Substitutions in a minibinder designed against aspartate kinase

The target was aspartate kinase from Bdelloidea, possibly a single domain of it.

Target sequence: MAKSATLTLDLLKENFVICRLSPSSSLPSWAFTGPFYSITKTNDELSIITMDNNQLPKDIQCERNWKCFKLLGPFPFDITGVLTSVLNPLAKADVGILAISTFDTDYVMVKDNNLQVAIDVLKQHGHTINV

Starting binder sequence: MDVLEFSFEFDIPRRLPGGREVVFRIAVRRFDDEGDESVVTYAARITSADPDSSTAVLTAGYDDAETAEEQFARELERVLELLVEALQ

In silico complex, binder last:
């Protein structure tokens, strides 16, 4: 079988949140704070990933305390390499993950309380982690 | 599994409040659902060449492939407007 890819990942310093809003909601301005944001819109929901900040409405459904790794390129457009070499080791260590994989799989998120385990597992798999 | 239908990139300049211009690099991809041709997903990654740059990803799913491009273009323009406001 093909050899697994090894990557360099940057740990972003910010804490991230994942918020779920009504699919009919307008895009909120508070979503556009920090170094990375992901907006996903479907008929069922408007989902927002952004830096935790003091502009978030207090009454919305949010999951806080996410940390984000940015996967440094270049790498081929092929999610299989990321899934095999980054996501599988984390899943085997029971680290809950969220990946933004629409493009070159630039971002992988883990809960803060799993951060050190995630770093250790990824290093053991040959990745370089910049903290 | 969704199947990539097409991908393209382009640059859009925008004038910020205060007169400075930023150029957004926008990569757009469309994915078709393997089982239902009316279901499509559009995704855009928006980055800028500003030293304090950020990355926005917009992903939207539609059940009406015939109108999806127009709907996505409107959402993308709205995201660009909000990004300009955020960069002030």
């Amino acid at each position: 079988m093909a050899k697994s890819a090894t990557l360099t990942l940057d740990l972003l310093k910010e804490n991230f949140v994942i918020c779920r809003l009504s699919p009919s909601s307008s895009l909120p301005s508070w979503a556009f704070t920090g170094p990375f944001y992901s907006i996903t819109k479907t008929n069922d929901e408007l989902s927002i990933i952004t830096m935790d900040n003091n502009q978030l409405p207090k009454d919305i459904q949010c999951e806080r305390n996410w940390k984000c790794f940015k996967l440094l390129g270049p790498f081929p457009f092929d999610i299989t390499g990321v899934l095999t070499s980054v996501l599988n080791p984390l899943a085997k260590a029971d680290v809950g993950i969220l990946a933004i994989s629409t493009f070159d799989t630039d971002y992988v998120m883990v809960k803060d309380n799993n951060l050190q385990v995630a770093i250790d597992v990824l290093k053991q798999h040959g990745h370089t982690i910049n903290v | 599994m969704d199947v990539l239908e097409f991908s393209f990139e382009f640059d859009i300049p925008r004038r910020l409040p205060g007169g400075r211009e930023v150029v957004f690099r926008i990569a757009v991809r469309r994915f078709d659902d393997e089982g239902d041709e009316s279901v499509v997903t559009y995704a855009a990654r928006i980055t800028s060449a500003d030293p304090d740059s950020s990355t926005a990803v917009l992903t939207a799913g539609y059940d009406d492939a015939e109108t999806a491009e127009e709907q996505f273009a409107r959402e993308l323009e709205r995201v660009l407007e909000l990004l300009v406001e955020a960069l002030q």

All structures here were computed rather than measured, so every effect on binding is a prediction.

1. The first step put phenylalanine in place of Glu75, on the binder's helix, and predicted binding was far weaker. The glutamate had formed a salt bridge with target Lys41, which an uncharged ring cannot do. The variant had no reliable docked position, so the lost charge pairing was only a plausible explanation. The starting design remained the baseline.

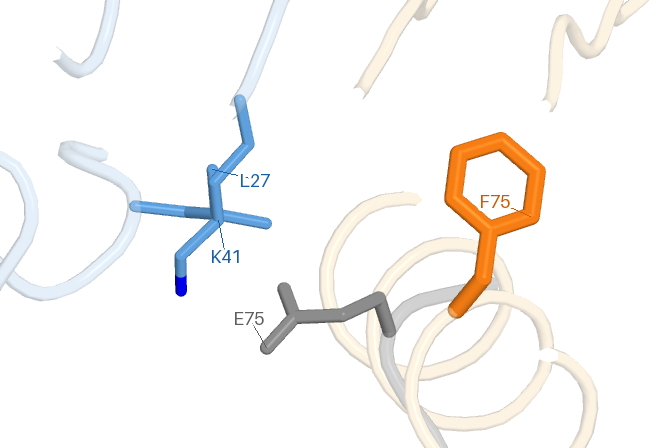
Phenylalanine in place of Glu75, overlaid on the earlier design's pose near target Leu27 and Lys41, with the old side chain gray, the new one orange and target residues blue. Each close-up shows one of several predicted models, with close polar atoms joined by dashes; the discussion ignores those that don't recur across predictions.

2. Glycine in place of Leu58, on the binder's fourth strand, was predicted to be strongly deleterious. This strand paired with a target strand through backbone hydrogen bonds, and Leu58 rested against target Ile39. Glycine removes that nonpolar surface and loosens the backbone, either of which might explain why no convincing complex emerged.

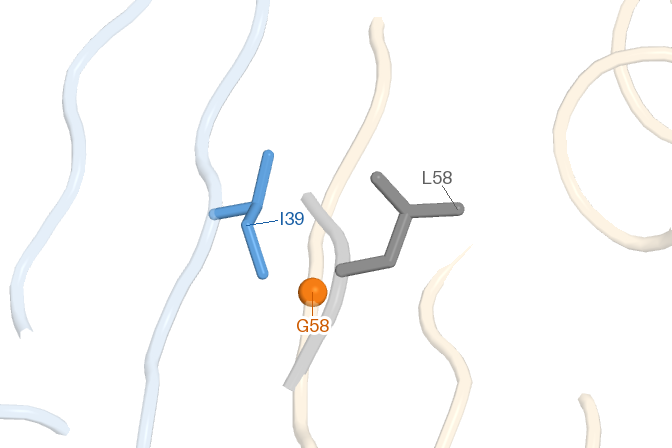
Glycine in place of Leu58, beside target Ile39.

3. With tryptophan in place of Ala86, near the end of the binder's helix, the modelled interface deteriorated sharply. The alanine had only grazed target Phe32. The variant could not be placed with confidence, and one possibility was that the large indole ring did not fit there.

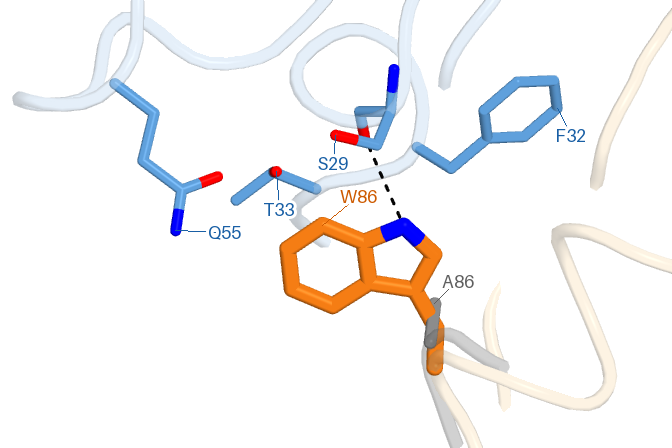
Tryptophan in place of Ala86, with target Ser29, Phe32, Thr33 and Gln55.

4. Serine in place of Thr59, on the fourth strand, together with serine in place of helix residue Glu75, was predicted to destabilize the complex severely. Thr59 had made backbone hydrogen bonds to target Ile39 and Lys41 and had leaned on target Thr40. Serine can keep such bonds but favors strands less, and at position 75 it gave up the charge facing Lys41. The docking was again uncertain, and the two effects could not be separated.

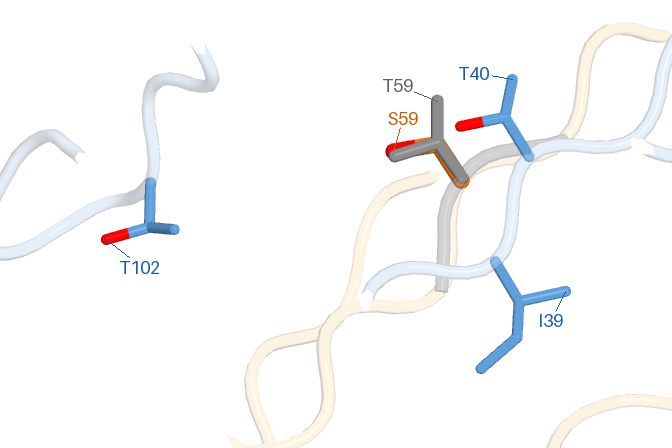
Serine in place of Thr59, with target Ile39, Thr40 and Thr102.

5. Isoleucine in place of Leu83, on the helix, was far superior by the score and gave a new baseline. Both isomers touched target Phe32 and Tyr37. Elsewhere, binder Ser54 switched its hydrogen bond from target Tyr37 to the backbone of target Gly34, while binder Arg78 and Val79 lost contact with target Leu27 and Phe32, respectively. Isoleucine branches closer to the backbone and may have suited the aromatic patch better, though the contacts did not explain so large a gain.

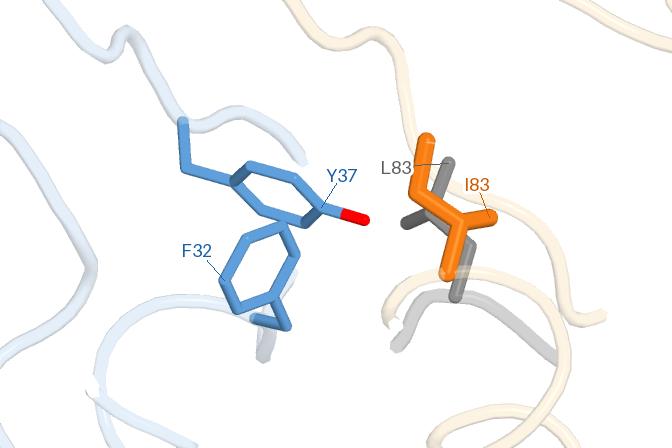
Isoleucine in place of Leu83, beside target Phe32 and Tyr37.

6. Two substitutions on the fourth strand, isoleucine in place of Thr55 and isoleucine in place of Ala60, made predicted binding weaker, and neither was kept. Ile55 retained the backbone pairing and the contact with target Phe36, but lost threonine's packing and hydrogen bond with target Tyr107. Ile60 lay more fully against target Lys41 than alanine had. Binder Arg45 also shifted toward target Thr102 and Thr105, leaving its salt bridge with target Asp106. The missing hydroxyl at position 55 was a reasonable suspect, but it was never tested alone.

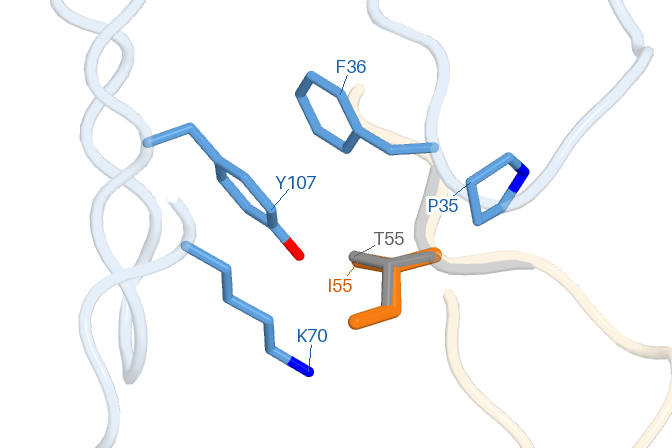
Isoleucine in place of Thr55, with target Pro35, Phe36, Lys70 and Tyr107.

7. Glutamine in place of Arg29, on the binder's second strand, combined with leucine in place of Ile83, was far inferior to the baseline by the score. Gln29 still touched target Phe103 but lacked arginine's hydrogen bond to that residue's backbone. Leu83 met the same aromatic pair as before, while binder Ser54 returned to target Tyr37 and binder Thr55 lost target Tyr107. Undoing step 5 could have accounted for much of the decline, so the cost of Gln29 remained unknown.

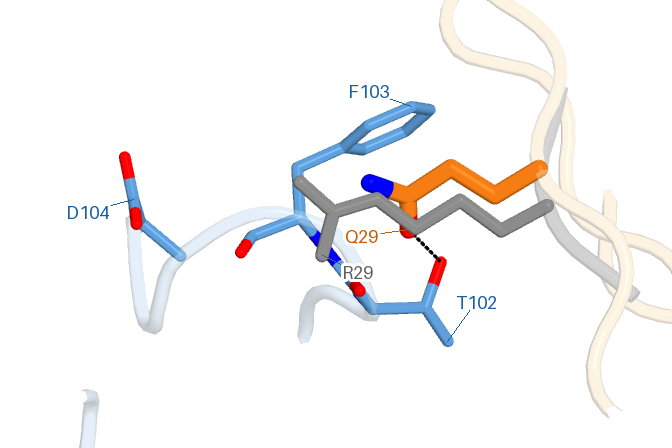
Glutamine in place of Arg29, with target Thr102, Phe103 and Asp104.

8. The modelled interface improved with isoleucine in place of Val57 and phenylalanine in place of Ala60, both on the fourth strand, and this pair entered the baseline. Ile57 preserved the backbone bonds to target Tyr37 and Ile39 and the contact with target Ser38, and it now reached target Ile100. Phe60 lay against target Ile39 and Lys41, where alanine had scarcely met the lysine. Added nonpolar packing on both faces of the strand probably helped, although neither substitution could be credited individually.

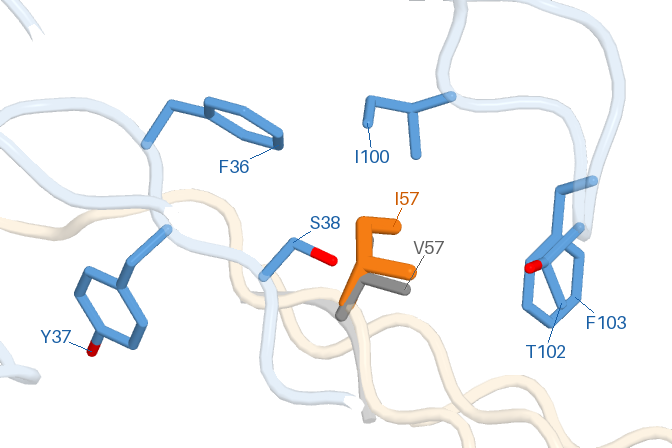
Isoleucine in place of Val57, with target Phe36, Tyr37, Ser38, Ile100, Thr102 and Phe103.

9. Valine in place of Ala27 and threonine in place of Arg45, on the binder's second and third strands, were together predicted to be neutral, and the baseline stood. Val27 left target Phe103 and only brushed target Asp104. Thr45 lost the salt bridge to target Asp106 and barely reached target Thr102 and Phe103. Binder Ala43 also lost Phe103, while binder Ile57 gained target Tyr107. The contacts with this target loop therefore seemed forgiving.

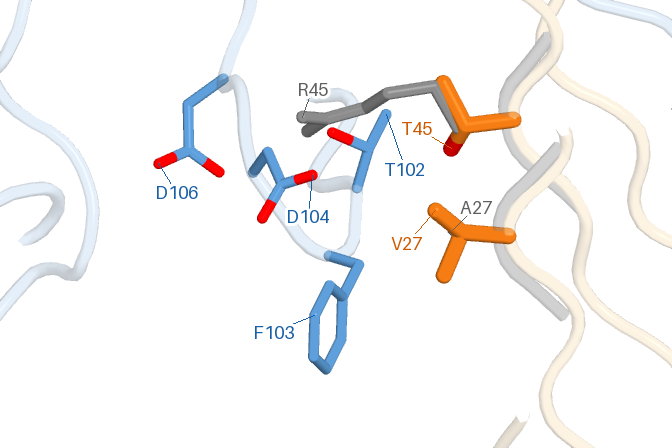
Threonine in place of Arg45 and valine in place of Ala27, with target Thr102, Phe103, Asp104 and Asp106.

10. Aspartate in place of Phe60, on the fourth strand, was predicted to be highly deleterious. It still touched target Lys41, but formed no salt bridge and no longer reached target Ile39. A nearby lysine evidently did not guarantee a welcome for an acid. The likely costs were lost nonpolar packing and a charge partly shielded from water.

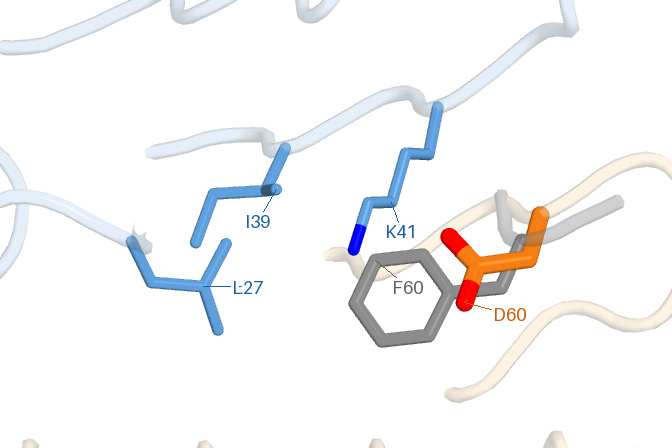
Aspartate in place of Phe60, with target Leu27, Ile39 and Lys41.

11. Valine in place of Ala27, this time alone, left predicted binding essentially unchanged and was not adopted. From the second strand, both side chains rested on target Phe103. The extra methyl groups found no new partner, which may be why they added nothing.

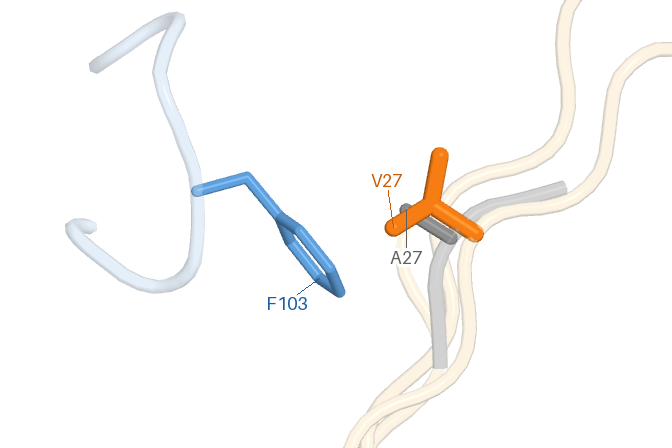
Valine in place of Ala27, beside target Phe103.

12. Glycine in place of Ser54, in the loop before the fourth strand, was predicted to be neutral. Serine had hydrogen-bonded to the backbone of target Gly34 and touched target Pro35 and Tyr37, whereas glycine only skimmed Gly34 and Pro35. Binder Glu75 gained packing with target Lys41, and binder Ala86 lost target Phe32. The serine stayed in the baseline, but its hydrogen bond appeared dispensable and was thus an unlikely explanation for step 5.

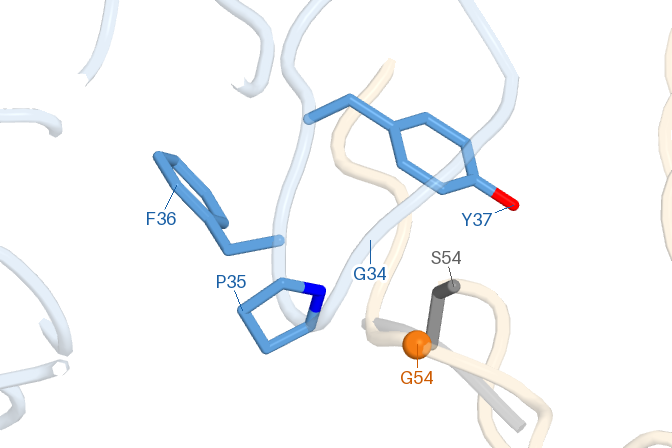
Glycine in place of Ser54, with target Gly34, Pro35, Phe36 and Tyr37.

13. Glutamate in place of Arg45 reversed a charge on the third strand, yet it was about level with the baseline by the score. The salt bridge to target Asp106 disappeared, the new acid sat close to the like charge of target Asp104, and binder Ala43 lost target Phe103. Glu45 itself kept touching Phe103 and hydrogen-bonded to its backbone and to target Thr102, perhaps in compensation. Arginine was retained, though as in step 9 its salt bridge looked optional.

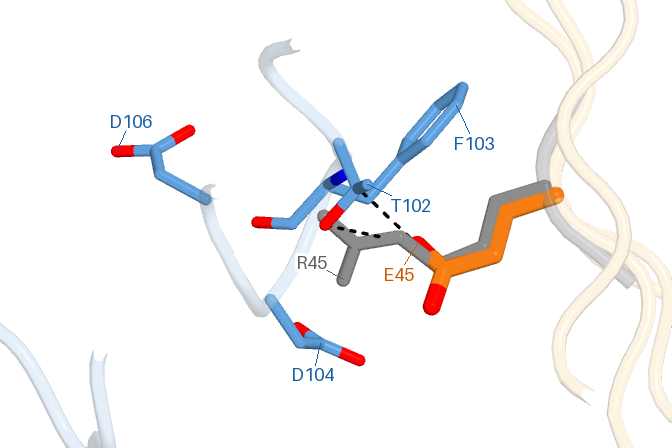
Glutamate in place of Arg45, with target Thr102, Phe103, Asp104 and Asp106.

14. Alanine in place of Ser48, in a binder loop, and glutamine in place of Ala86, on the helix, were jointly predicted to be neutral and were not carried forward. Position 48 had no lasting target contact with either residue. Gln86 met target Phe32 as alanine had, suggesting that a flexible side chain could be accommodated where the rigid tryptophan had fared poorly.

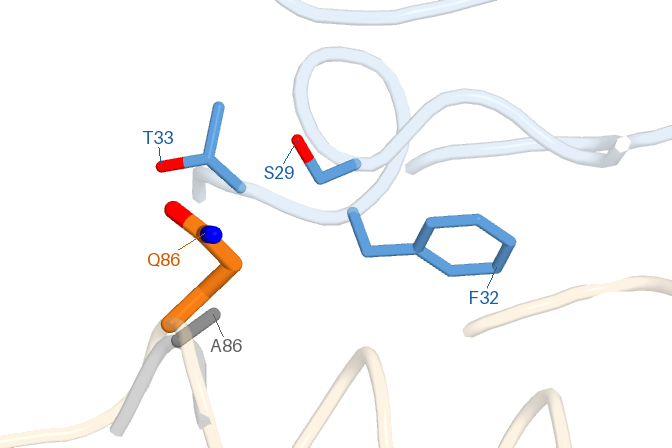
Glutamine in place of Ala86, with target Ser29, Phe32 and Thr33.

15. Phenylalanine in place of Leu58, on the fourth strand, with isoleucine in place of Ala86, on the helix, was predicted to destabilize the complex. Phe58 added target Phe32 and Tyr37 to its contact with Ile39, and Ile86 touched target Ser29 as well as Phe32. However, binder Phe60 lost target Ile39, and the salt bridge from binder Glu75 to target Lys41 broke. The added bulk may have displaced more useful interactions, but which substitution was responsible was unresolved. The baseline held.

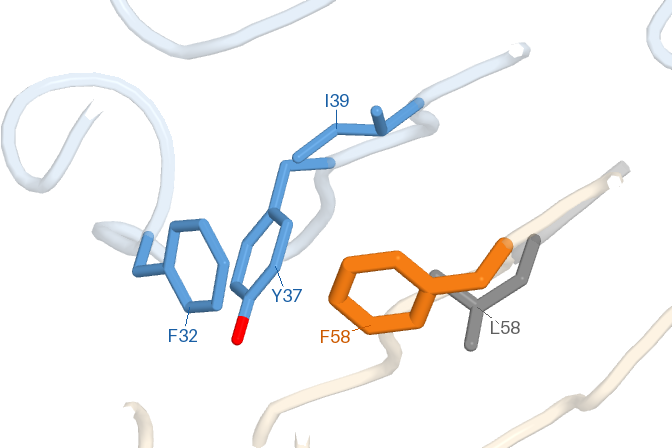
Phenylalanine in place of Leu58, with target Phe32, Tyr37 and Ile39.

16. With glutamine in place of Ser54, the modelled interface neither improved nor deteriorated appreciably. The longer loop residue hydrogen-bonded to target Tyr37, giving up serine's bond to target Gly34 and its packing with target Pro35 and Tyr37. Serine was kept, and this result, like step 12, pointed to a permissive position.

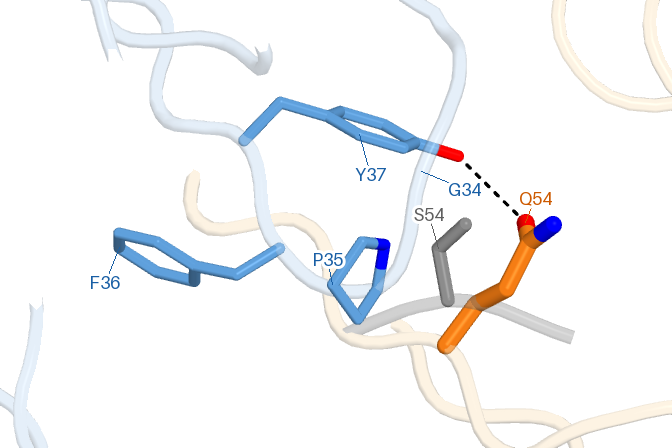
Glutamine in place of Ser54, with target Gly34, Pro35, Phe36 and Tyr37.

17. Serine in place of Ala86, at the end of the helix, left predicted binding about the same and was not kept. It maintained the contact with target Phe32 and added a hydrogen bond to that residue's backbone. Such a bond may merely replace one to water, giving little net gain.

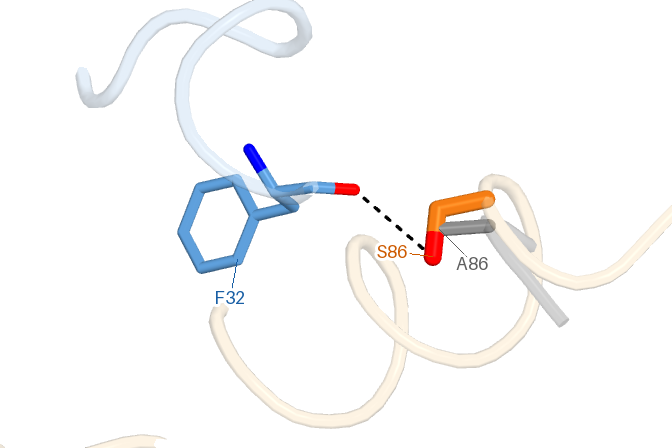
Serine in place of Ala86, beside target Phe32.

The best design overall was the baseline from step 8, carrying Ile57, Phe60 and Ile83. It was far superior to the starting design by the score, and its interface was predicted with confidence.

Final binder sequence: MDVLEFSFEFDIPRRLPGGREVVFRIAVRRFDDEGDESVVTYAARITSADPDSSTAILTFGYDDAETAEEQFARELERVLELIVEALQ

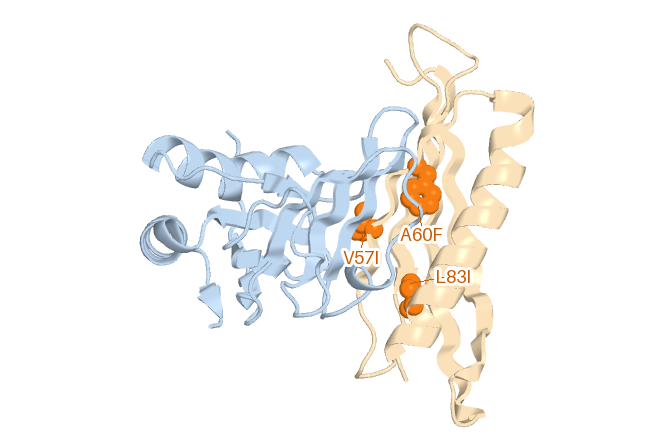
The final complex, with the target pale blue, the binder pale orange and the side chains that differ from the start shown as orange spheres.

For this target, the predictions favored a binder strand that paired through positions 55, 57, 59 and 61 with the backbone of target Pro35, Tyr37, Ile39 and Lys41. Along that strand they favored nonpolar side chains: leucine at 58 against target Ile39, and the combination of isoleucine at 57, reaching target Ile100, with phenylalanine at 60, covering target Ile39 and Lys41. Threonine at 55 and 59 seemed worth preserving, although each was changed only as part of a pair.

On the binder's helix, the predictions favored isoleucine at 83 against target Phe32 and Tyr37, the clearest single gain, and glutamate at 75 opposite target Lys41. Binder positions 27, 45 and 54 tolerated the alternatives tried, and 86 accepted alanine, serine or glutamine. The predictions argued against glycine at 58, aspartate at 60, phenylalanine at 75, tryptophan at 86, and enlarging 58 and 86 together.